# Nanobody substitutions against an XRE family transcriptional regulator

The target was an XRE family transcriptional regulator: MESAALTPFGKEIKKRLIDINHTQAWLIEQVASVTGLYFDRSYMCKIQTGQLATPKIVQAIREILDLPEQAQDTTQPVQ

Starting nanobody, numbered sequentially along the chain: QVQLQESGGGLVQPGSSLRLSCAASGFDIDKKIMHWVRQAPGKGPEWVSSILAADGTTNYATSVKGRFSISRDNPSKTLYLQMNSLRPEDSAVYYCARNGPLYIPMALENPAYRGQGTQVTVSS

Here is the predicted structure of the unmutated complex.
């Protein structure tokens, strides 16, 4: 994991994975399978810390984890 | 309550086509990722195809790409799998599944998120 702090979205991902008893590795595999895009642990870390906010990847994560659509951008670090 | 009912399976010869249907109730199929998963006797579950909720992007396992096509009809709450150029190795029970908190697409752990399946047998 890179050294940047988790965004609210990054925390939400971790909490939901605990709730559904699945690993980050499982989520990485799901995202790659449903989108057909390259996706790995480094990319996941960048998404969780707000260094990347690729719209298709973020939306896929929300759909896989059954997270609600956000009116506020939770993928950015709190400043 | 969420219910999924697969149909359209059968016994066919190699090279044949079949279209599987999955009738959904209790949710909108355009609000959840939908999957087709299959399981042959003595093997683990195999993910076949998915369709994303937001933009309808489809993806397929390498073993079926170019032969199978996933689609949905949102008004009728029906998911489809068109299977062309069927091979003996496609023989399996086929399940439709919705994405949910406990669902793993390549594992059929929670029957509440899948149907009871429809048998496809490809044999000469």
């Amino acid at each position: 994991m890179e050294s940047a702090a988790l965004t609210p979205f990054g925390k939400e991902i971790k909490k939901r994975l605990i709730d559904i008893n699945h690993t980050q590795a499982w989520l990485i595999e799901q995202v790659a399978s449903v989108t057909g895009l390259y996706f790995d642990r480094s990319y996941m870390c960048k998404i969780q810390t707000g260094q990347l906010a690729t719209p298709k990847i973020v939306q896929a994560i929300r759909e896989i984890l059954d997270l609600p659509e956000q009116a506020q951008d939770t993928t950015q670090p709190v400043q | 309550q969420v219910q999924l009912q697969e149909s359209g399976g059968g016994l066919v010869q190699p090279g044949s086509s079949l279209r599987l249907s999955c009738a959904a109730s209790g949710f909108d199929i355009d609000k959840k990722i939908m999957h087709w998963v299959r399981q042959a006797p003595g093997k683990g579950p195999e993910w076949v195809s998915s369709i994303l909720a937001a933009d309808g992007t489809t993806n397929y396992a390498t073993s079926v790409k170019g032969r199978f096509s996933i689609s949905r009809d949102n008004p009728s709450k029906t998911l489809y799998l068109q299977m062309n150029s069927l091979r003996p190795e496609d023989s399996a029970v086929y399940y439709c599944a919705r994405n949910g908190p406990l669902y793993i697409p390549m594992a059929l752990e929670n029957p509440a998120y899948r149907g009871q399946g429809t048998q496809v047998t490809v044999s000469s």

All structures and outcomes were computational predictions, not measurements.

## Round 1: N99→D, I104→V, P105→N

For the N99→D, I104→V, P105→N variant, predicted binding fell below that of the starting design, which remained the parent. In CDR3, N99 had hydrogen-bonded to the backbone of target E63 and I64, while the other two residues lacked steady contacts. Aspartate cannot donate those bonds, which may explain why the variant could not be placed reliably.

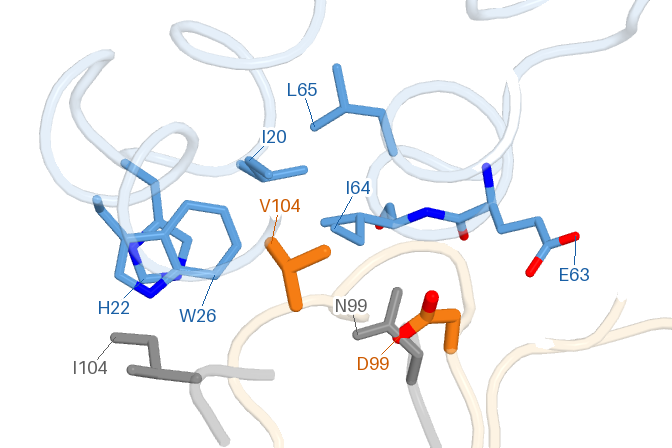
N99→D and I104→V near target E63 and I64, with old side chains gray, new ones orange and target residues blue. Dashes in these pictures mark polar contacts in a single prediction; the text counts only contacts that most of the models share.

## Round 2: L52→M, A54→S, I104→P

Carrying L52→M, A54→S and I104→P, the binder was predicted to attach more firmly and became the parent. In CDR2, L52 had rested against target V34 alone, whereas the longer, flexible methionine also reached A60 and E63. Binder S54 added a hydrogen bond to target E63, and position 104 still had no steady partner.

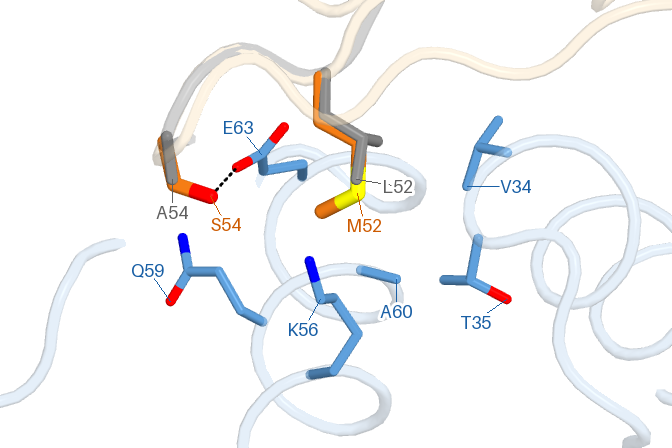
L52→M and A54→S beside target V34, A60 and E63.

## Round 3: I33→S, M52→F, T57→Q, P101→H

After I33→S, M52→F, T57→Q and P101→H, the complex was expected to form far less readily, and no dependable pose emerged. In CDR1, I33 had covered target V34, E63 and I64, and binder T57 had hydrogen-bonded to target K56. Serine probably removed useful hydrophobic packing, although any of the four substitutions could have contributed.

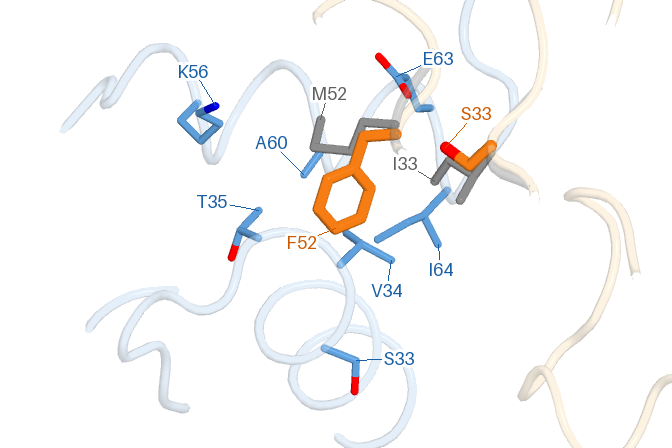
M52→F and I33→S overlaid on the parent's pose, near target V34 and I64.

## Round 4: I33→V, S50→E, A53→V, S54→T

Modelled binding with I33→V, S50→E, A53→V and S54→T showed a large loss, with the placement unresolved. Binder S50 had grazed target S33 and V34, where a larger, charged glutamate may fit poorly. The other substitutions altered three neighbours of target E63 at once.

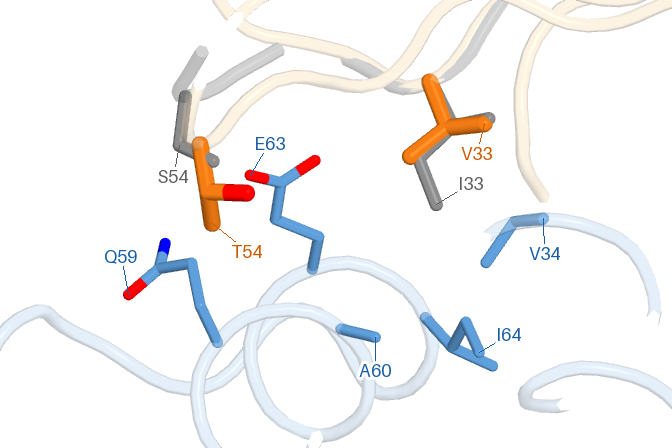
I33→V and S54→T on the parent's pose, near target V34 and E63.

## Round 5: M52→L

With M52→L alone, the binder was predicted to hold less firmly. Leucine kept the contact with target V34 but lost A60 and E63. This isolated reversal suggested that methionine's reach had contributed to the gain in round 2.

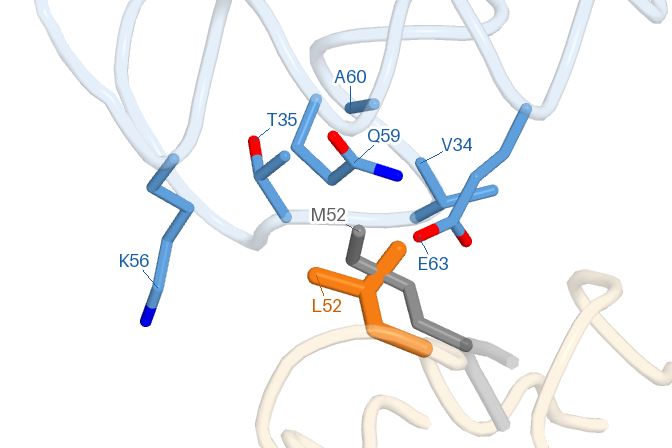
M52→L beside target V34, A60 and E63.

## Round 6: H35→Y, D55→Y, N59→D, P101→L

Following H35→Y, D55→Y, N59→D and P101→L, the complex was predicted to form much less readily. In the parent, D55 formed a salt bridge with target K56, and N59 bonded to the backbone of target S33. Losing that charge and that amide donor plausibly hurt, but the variant's geometry was too uncertain to tell.

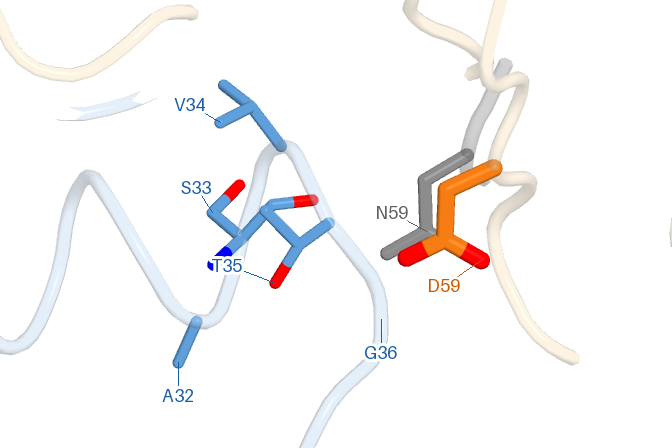
N59→D beside target residues A32 to G36.

## Round 7: A53→P, S54→A, L102→G, Y103→G

The A53→P, S54→A, L102→G, Y103→G variant showed a large loss in computed binding and had no settled pose. Binder A53 had bonded to target E63 through its backbone, and proline lacks the amide hydrogen such a bond probably needs. Binder Y103 also lost the ring that had lain against target W26 and Q30.

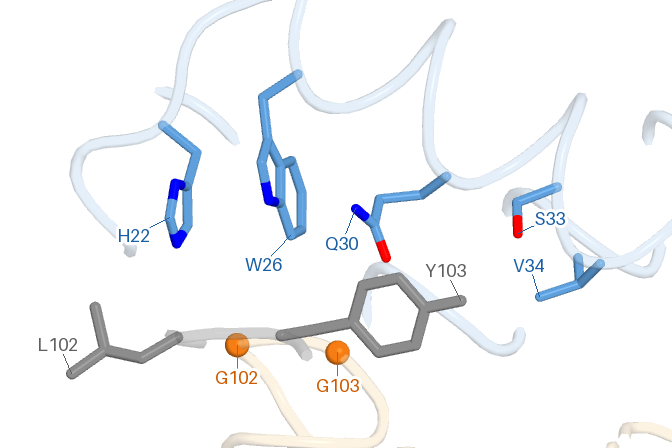
Y103→G and L102→G near target H22, W26 and Q30.

## Round 8: S50→M

Bearing only S50→M, the binder was expected to attach far less firmly and could not be positioned with confidence. The small CDR2 serine had only brushed target S33 and V34, so methionine probably needed more room than the site offered.

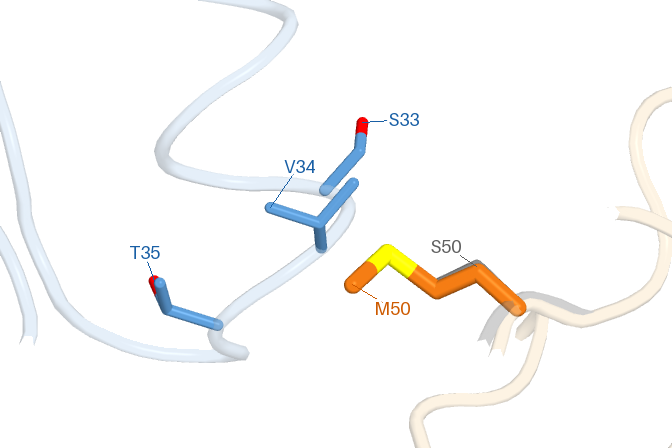
S50→M on the parent's pose, near target S33 and V34.

## Round 9: M52→N

Once M52→N was introduced, the complex was predicted to form far less readily, with no clear arrangement. A short, polar asparagine presumably could not replace methionine's packing across target V34, A60 and E63.

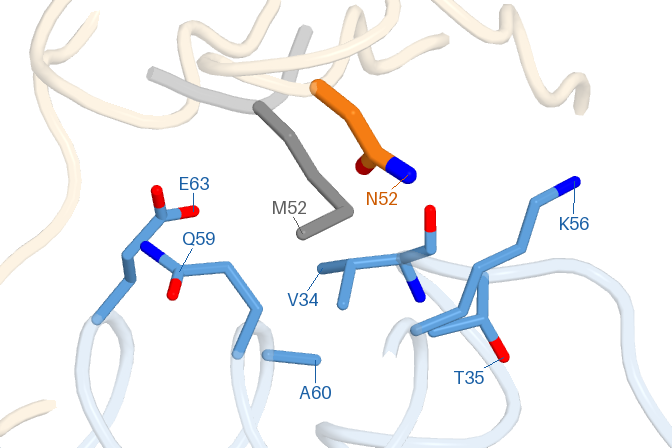
M52→N near target V34, A60 and E63.

## Round 10: K32→Q, D55→T, P101→T, P104→Q

For K32→Q, D55→T, P101→T and P104→Q, the result was a steep drop in predicted binding. Two salt bridges lost their binder-side charges: K32 with target D66, and D55 with target K56. That was a likely cost, though no trustworthy pose was available to check it.

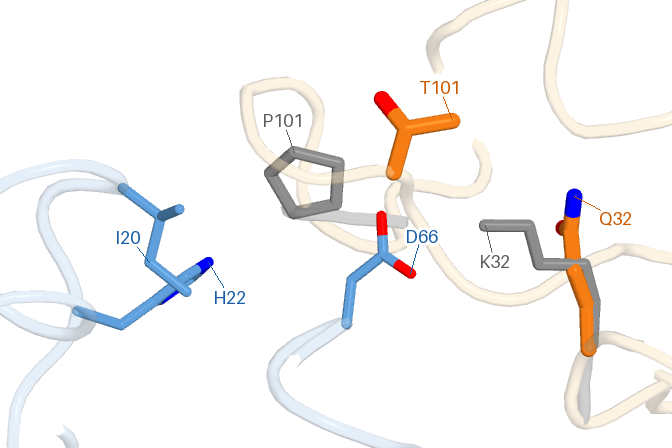
P101→T and K32→Q on the parent's pose, near target I20, H22 and D66.

## Round 11: A53→P, S54→A, P104→L

Carrying A53→P, S54→A and P104→L, the binder was predicted to attach less firmly, in an uncertain orientation. As in round 7, proline may have disrupted the backbone bond from binder position 53 to target E63, while alanine removed the neighbouring hydroxyl.

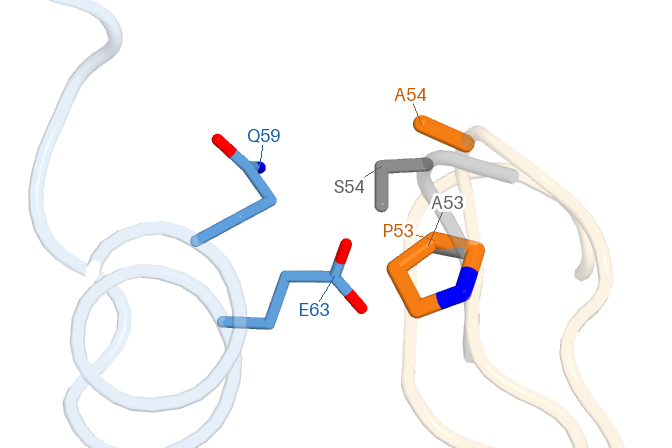
S54→A and A53→P on the parent's pose, near target Q59 and E63.

## Round 12: D55→F, N59→R, P101→S

With D55→F, N59→R and P101→S, the complex was expected to assemble much less readily, and its structure was unresolved. Phenylalanine could not keep the salt bridge to target K56, and arginine may have been too long to reproduce asparagine's bond to the backbone of target S33.

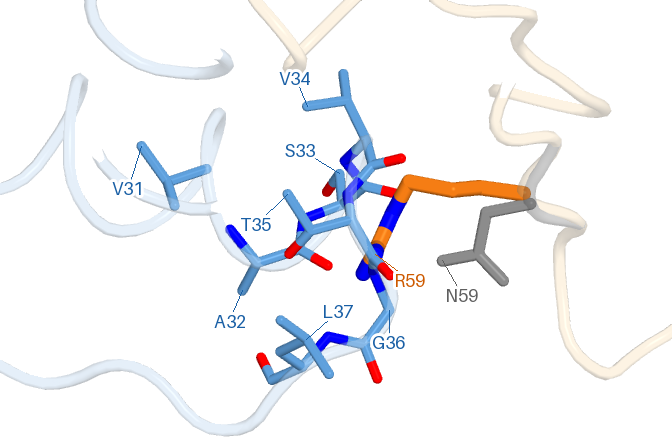
N59→R on the parent's pose, beside target residues V31 to L37.

## Round 13: S50→T, N59→D, P104→S

Computed binding for S50→T, N59→D and P104→S fell far below the parent's, leaving no reliable placement. Binder positions 50 and 59 had both faced target S33. Threonine may have crowded that spot, and aspartate would be a poor partner for a backbone carbonyl.

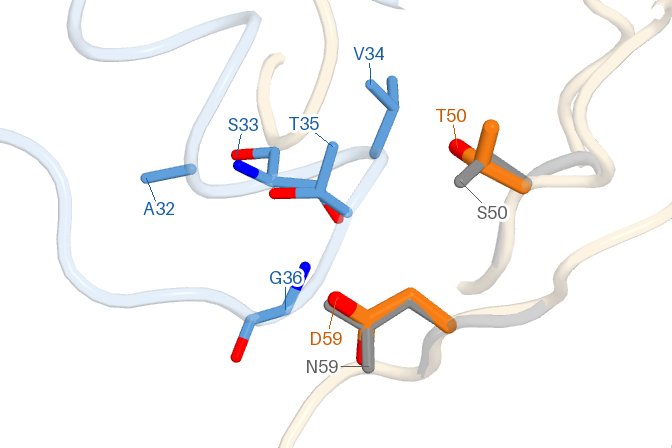
N59→D and S50→T on the parent's pose, near target S33 and V34.

## Round 14: I33→L

With I33→L, the binder was predicted to hold more firmly, and this variant became the parent. Leucine touched the same target residues, V34, E63 and I64, so its different branching perhaps fitted them better. Elsewhere, binder N59 shifted its backbone bonding from target S33 to V34 and T35, and binder Y103 eased away from target W26.

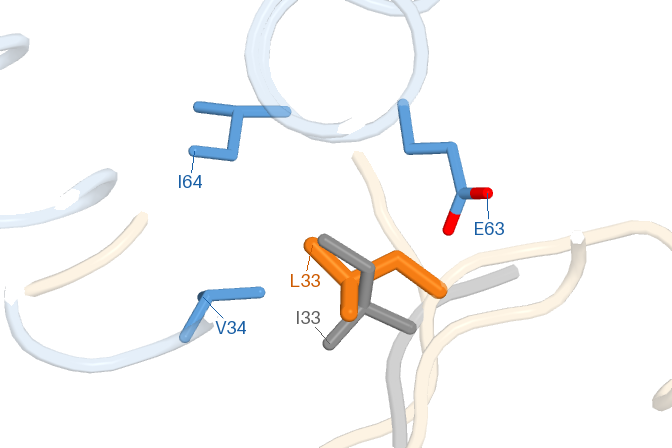
I33→L against target V34, E63 and I64.

## Round 15: S54→A, L102→Q, Y103→G, P104→I

After S54→A, L102→Q, Y103→G and P104→I, the complex was predicted to form more readily, and all four substitutions were carried forward. Binder A54 gave up serine's extra bond to target E63 but kept the backbone one, suggesting that the hydroxyl was dispensable.

In CDR3, I104 made a backbone hydrogen bond to target Q30, where proline had only packed, while Q102 and G103 made light contact. Binder N59 returned to the backbone of target S33 and settled against T35 and G36, although binder N99 lost its bond to target E63. The gain could not be assigned to one substitution.

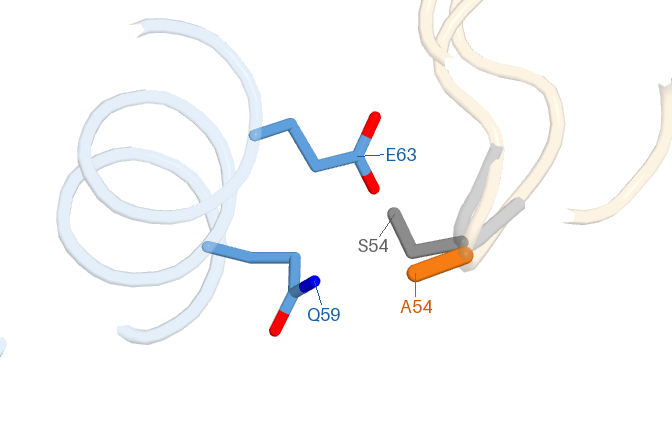
S54→A beside target Q59 and E63.

## Round 16: L33→Y, S50→D, A53→K, Q102→G

The L33→Y, S50→D, A53→K, Q102→G variant suffered a large loss in modelled binding and lacked a credible pose. Tyrosine may have overfilled leucine's place on target V34, E63 and I64, and aspartate put a charge at a position that had bordered hydrophobic target V34.

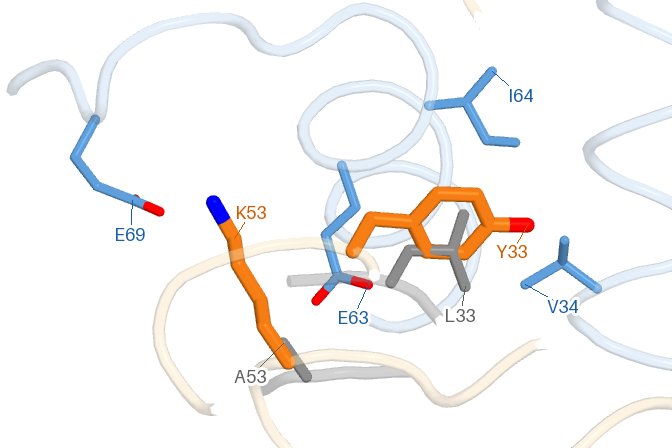
L33→Y and A53→K near target V34, E63 and I64.

## Round 17: A54→S, Q102→G, I104→P, M106→I

Bearing A54→S, Q102→G, I104→P and M106→I, the binder was expected to attach less firmly. Serine restored the extra bond to target E63, but proline traded the backbone bond to target Q30 for packing against W26 and I64. Binder P101 exchanged its contact with target I20 for a bond to R16, and binder N59 left target T35 and G36. The new contacts apparently did not repay the losses.

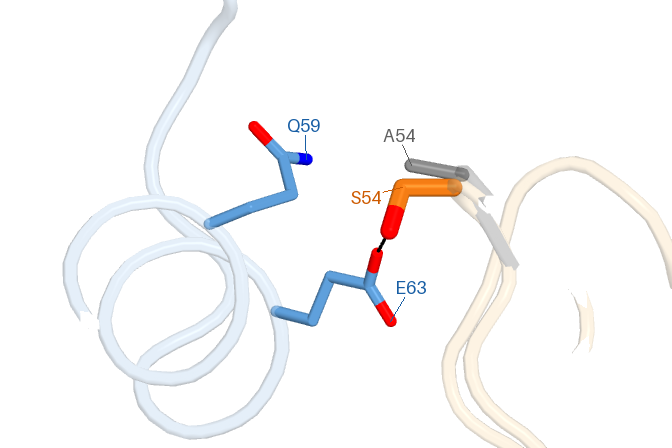
A54→S beside target Q59 and E63.

## Round 18: K31→T, M52→F, N99→S

Following K31→T, M52→F and N99→S, the complex was predicted to form far less readily. Phenylalanine kept methionine's partners and added target K56, yet binder L33, A54 and N59 lost their packing against target V34, Q59 and T35, respectively. Binder S99 bonded to the backbone of target E63 instead of I64, and position 31 still had no steady contact. The rigid ring may have displaced its neighbours, though its effect was not isolated.

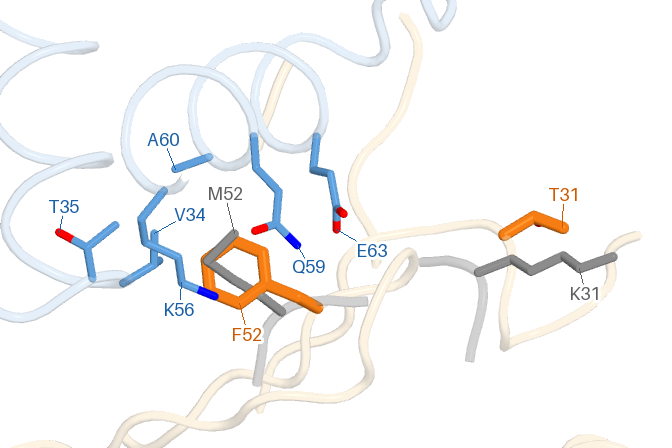
M52→F and K31→T with target V34, K56, Q59 and E63.

## The best design and what the predictions favored

The round 15 variant ranked highest, with far better predicted binding than the start. It differed from the start by I33→L, L52→M, L102→Q and Y103→G.

Final sequence: QVQLQESGGGLVQPGSSLRLSCAASGFDIDKKLMHWVRQAPGKGPEWVSSIMAADGTTNYATSVKGRFSISRDNPSKTLYLQMNSLRPEDSAVYYCARNGPQGIPMALENPAYRGQGTQVTVSS

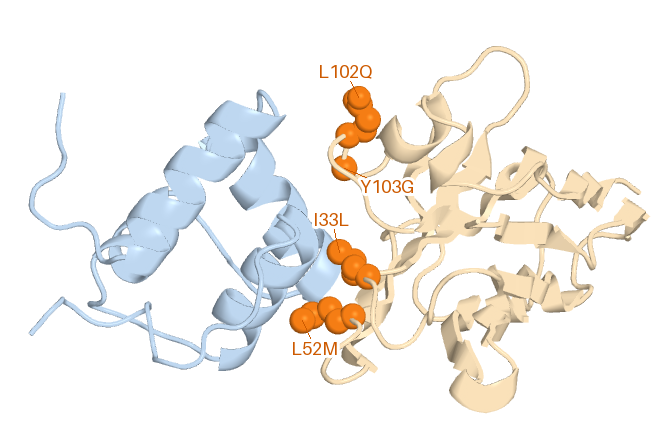
The final complex, with the target pale blue, the binder pale orange and side chains that differ from the start as orange spheres.

The predictions favored non-aromatic, hydrophobic side chains over target V34, A60, E63 and I64. Leucine at binder position 33 and methionine at 52 were each supported by a single substitution. Around them, the best design kept alanines at 53 and 54, whose backbones bonded to target E63, and asparagines at 59 and 99, which bonded to the target backbone. Binder K32 paired with target D66, while binder T57, P101 and I104 met target K56, I20 and Q30, respectively.

The clearest things to avoid in the binder were bulk at position 50 and a short polar residue at 52. Combined substitutions argued, less directly, against aromatic rings at 33 or 52, proline at 53, aspartate at 59 or 99, and removing the charges at 32 and 55.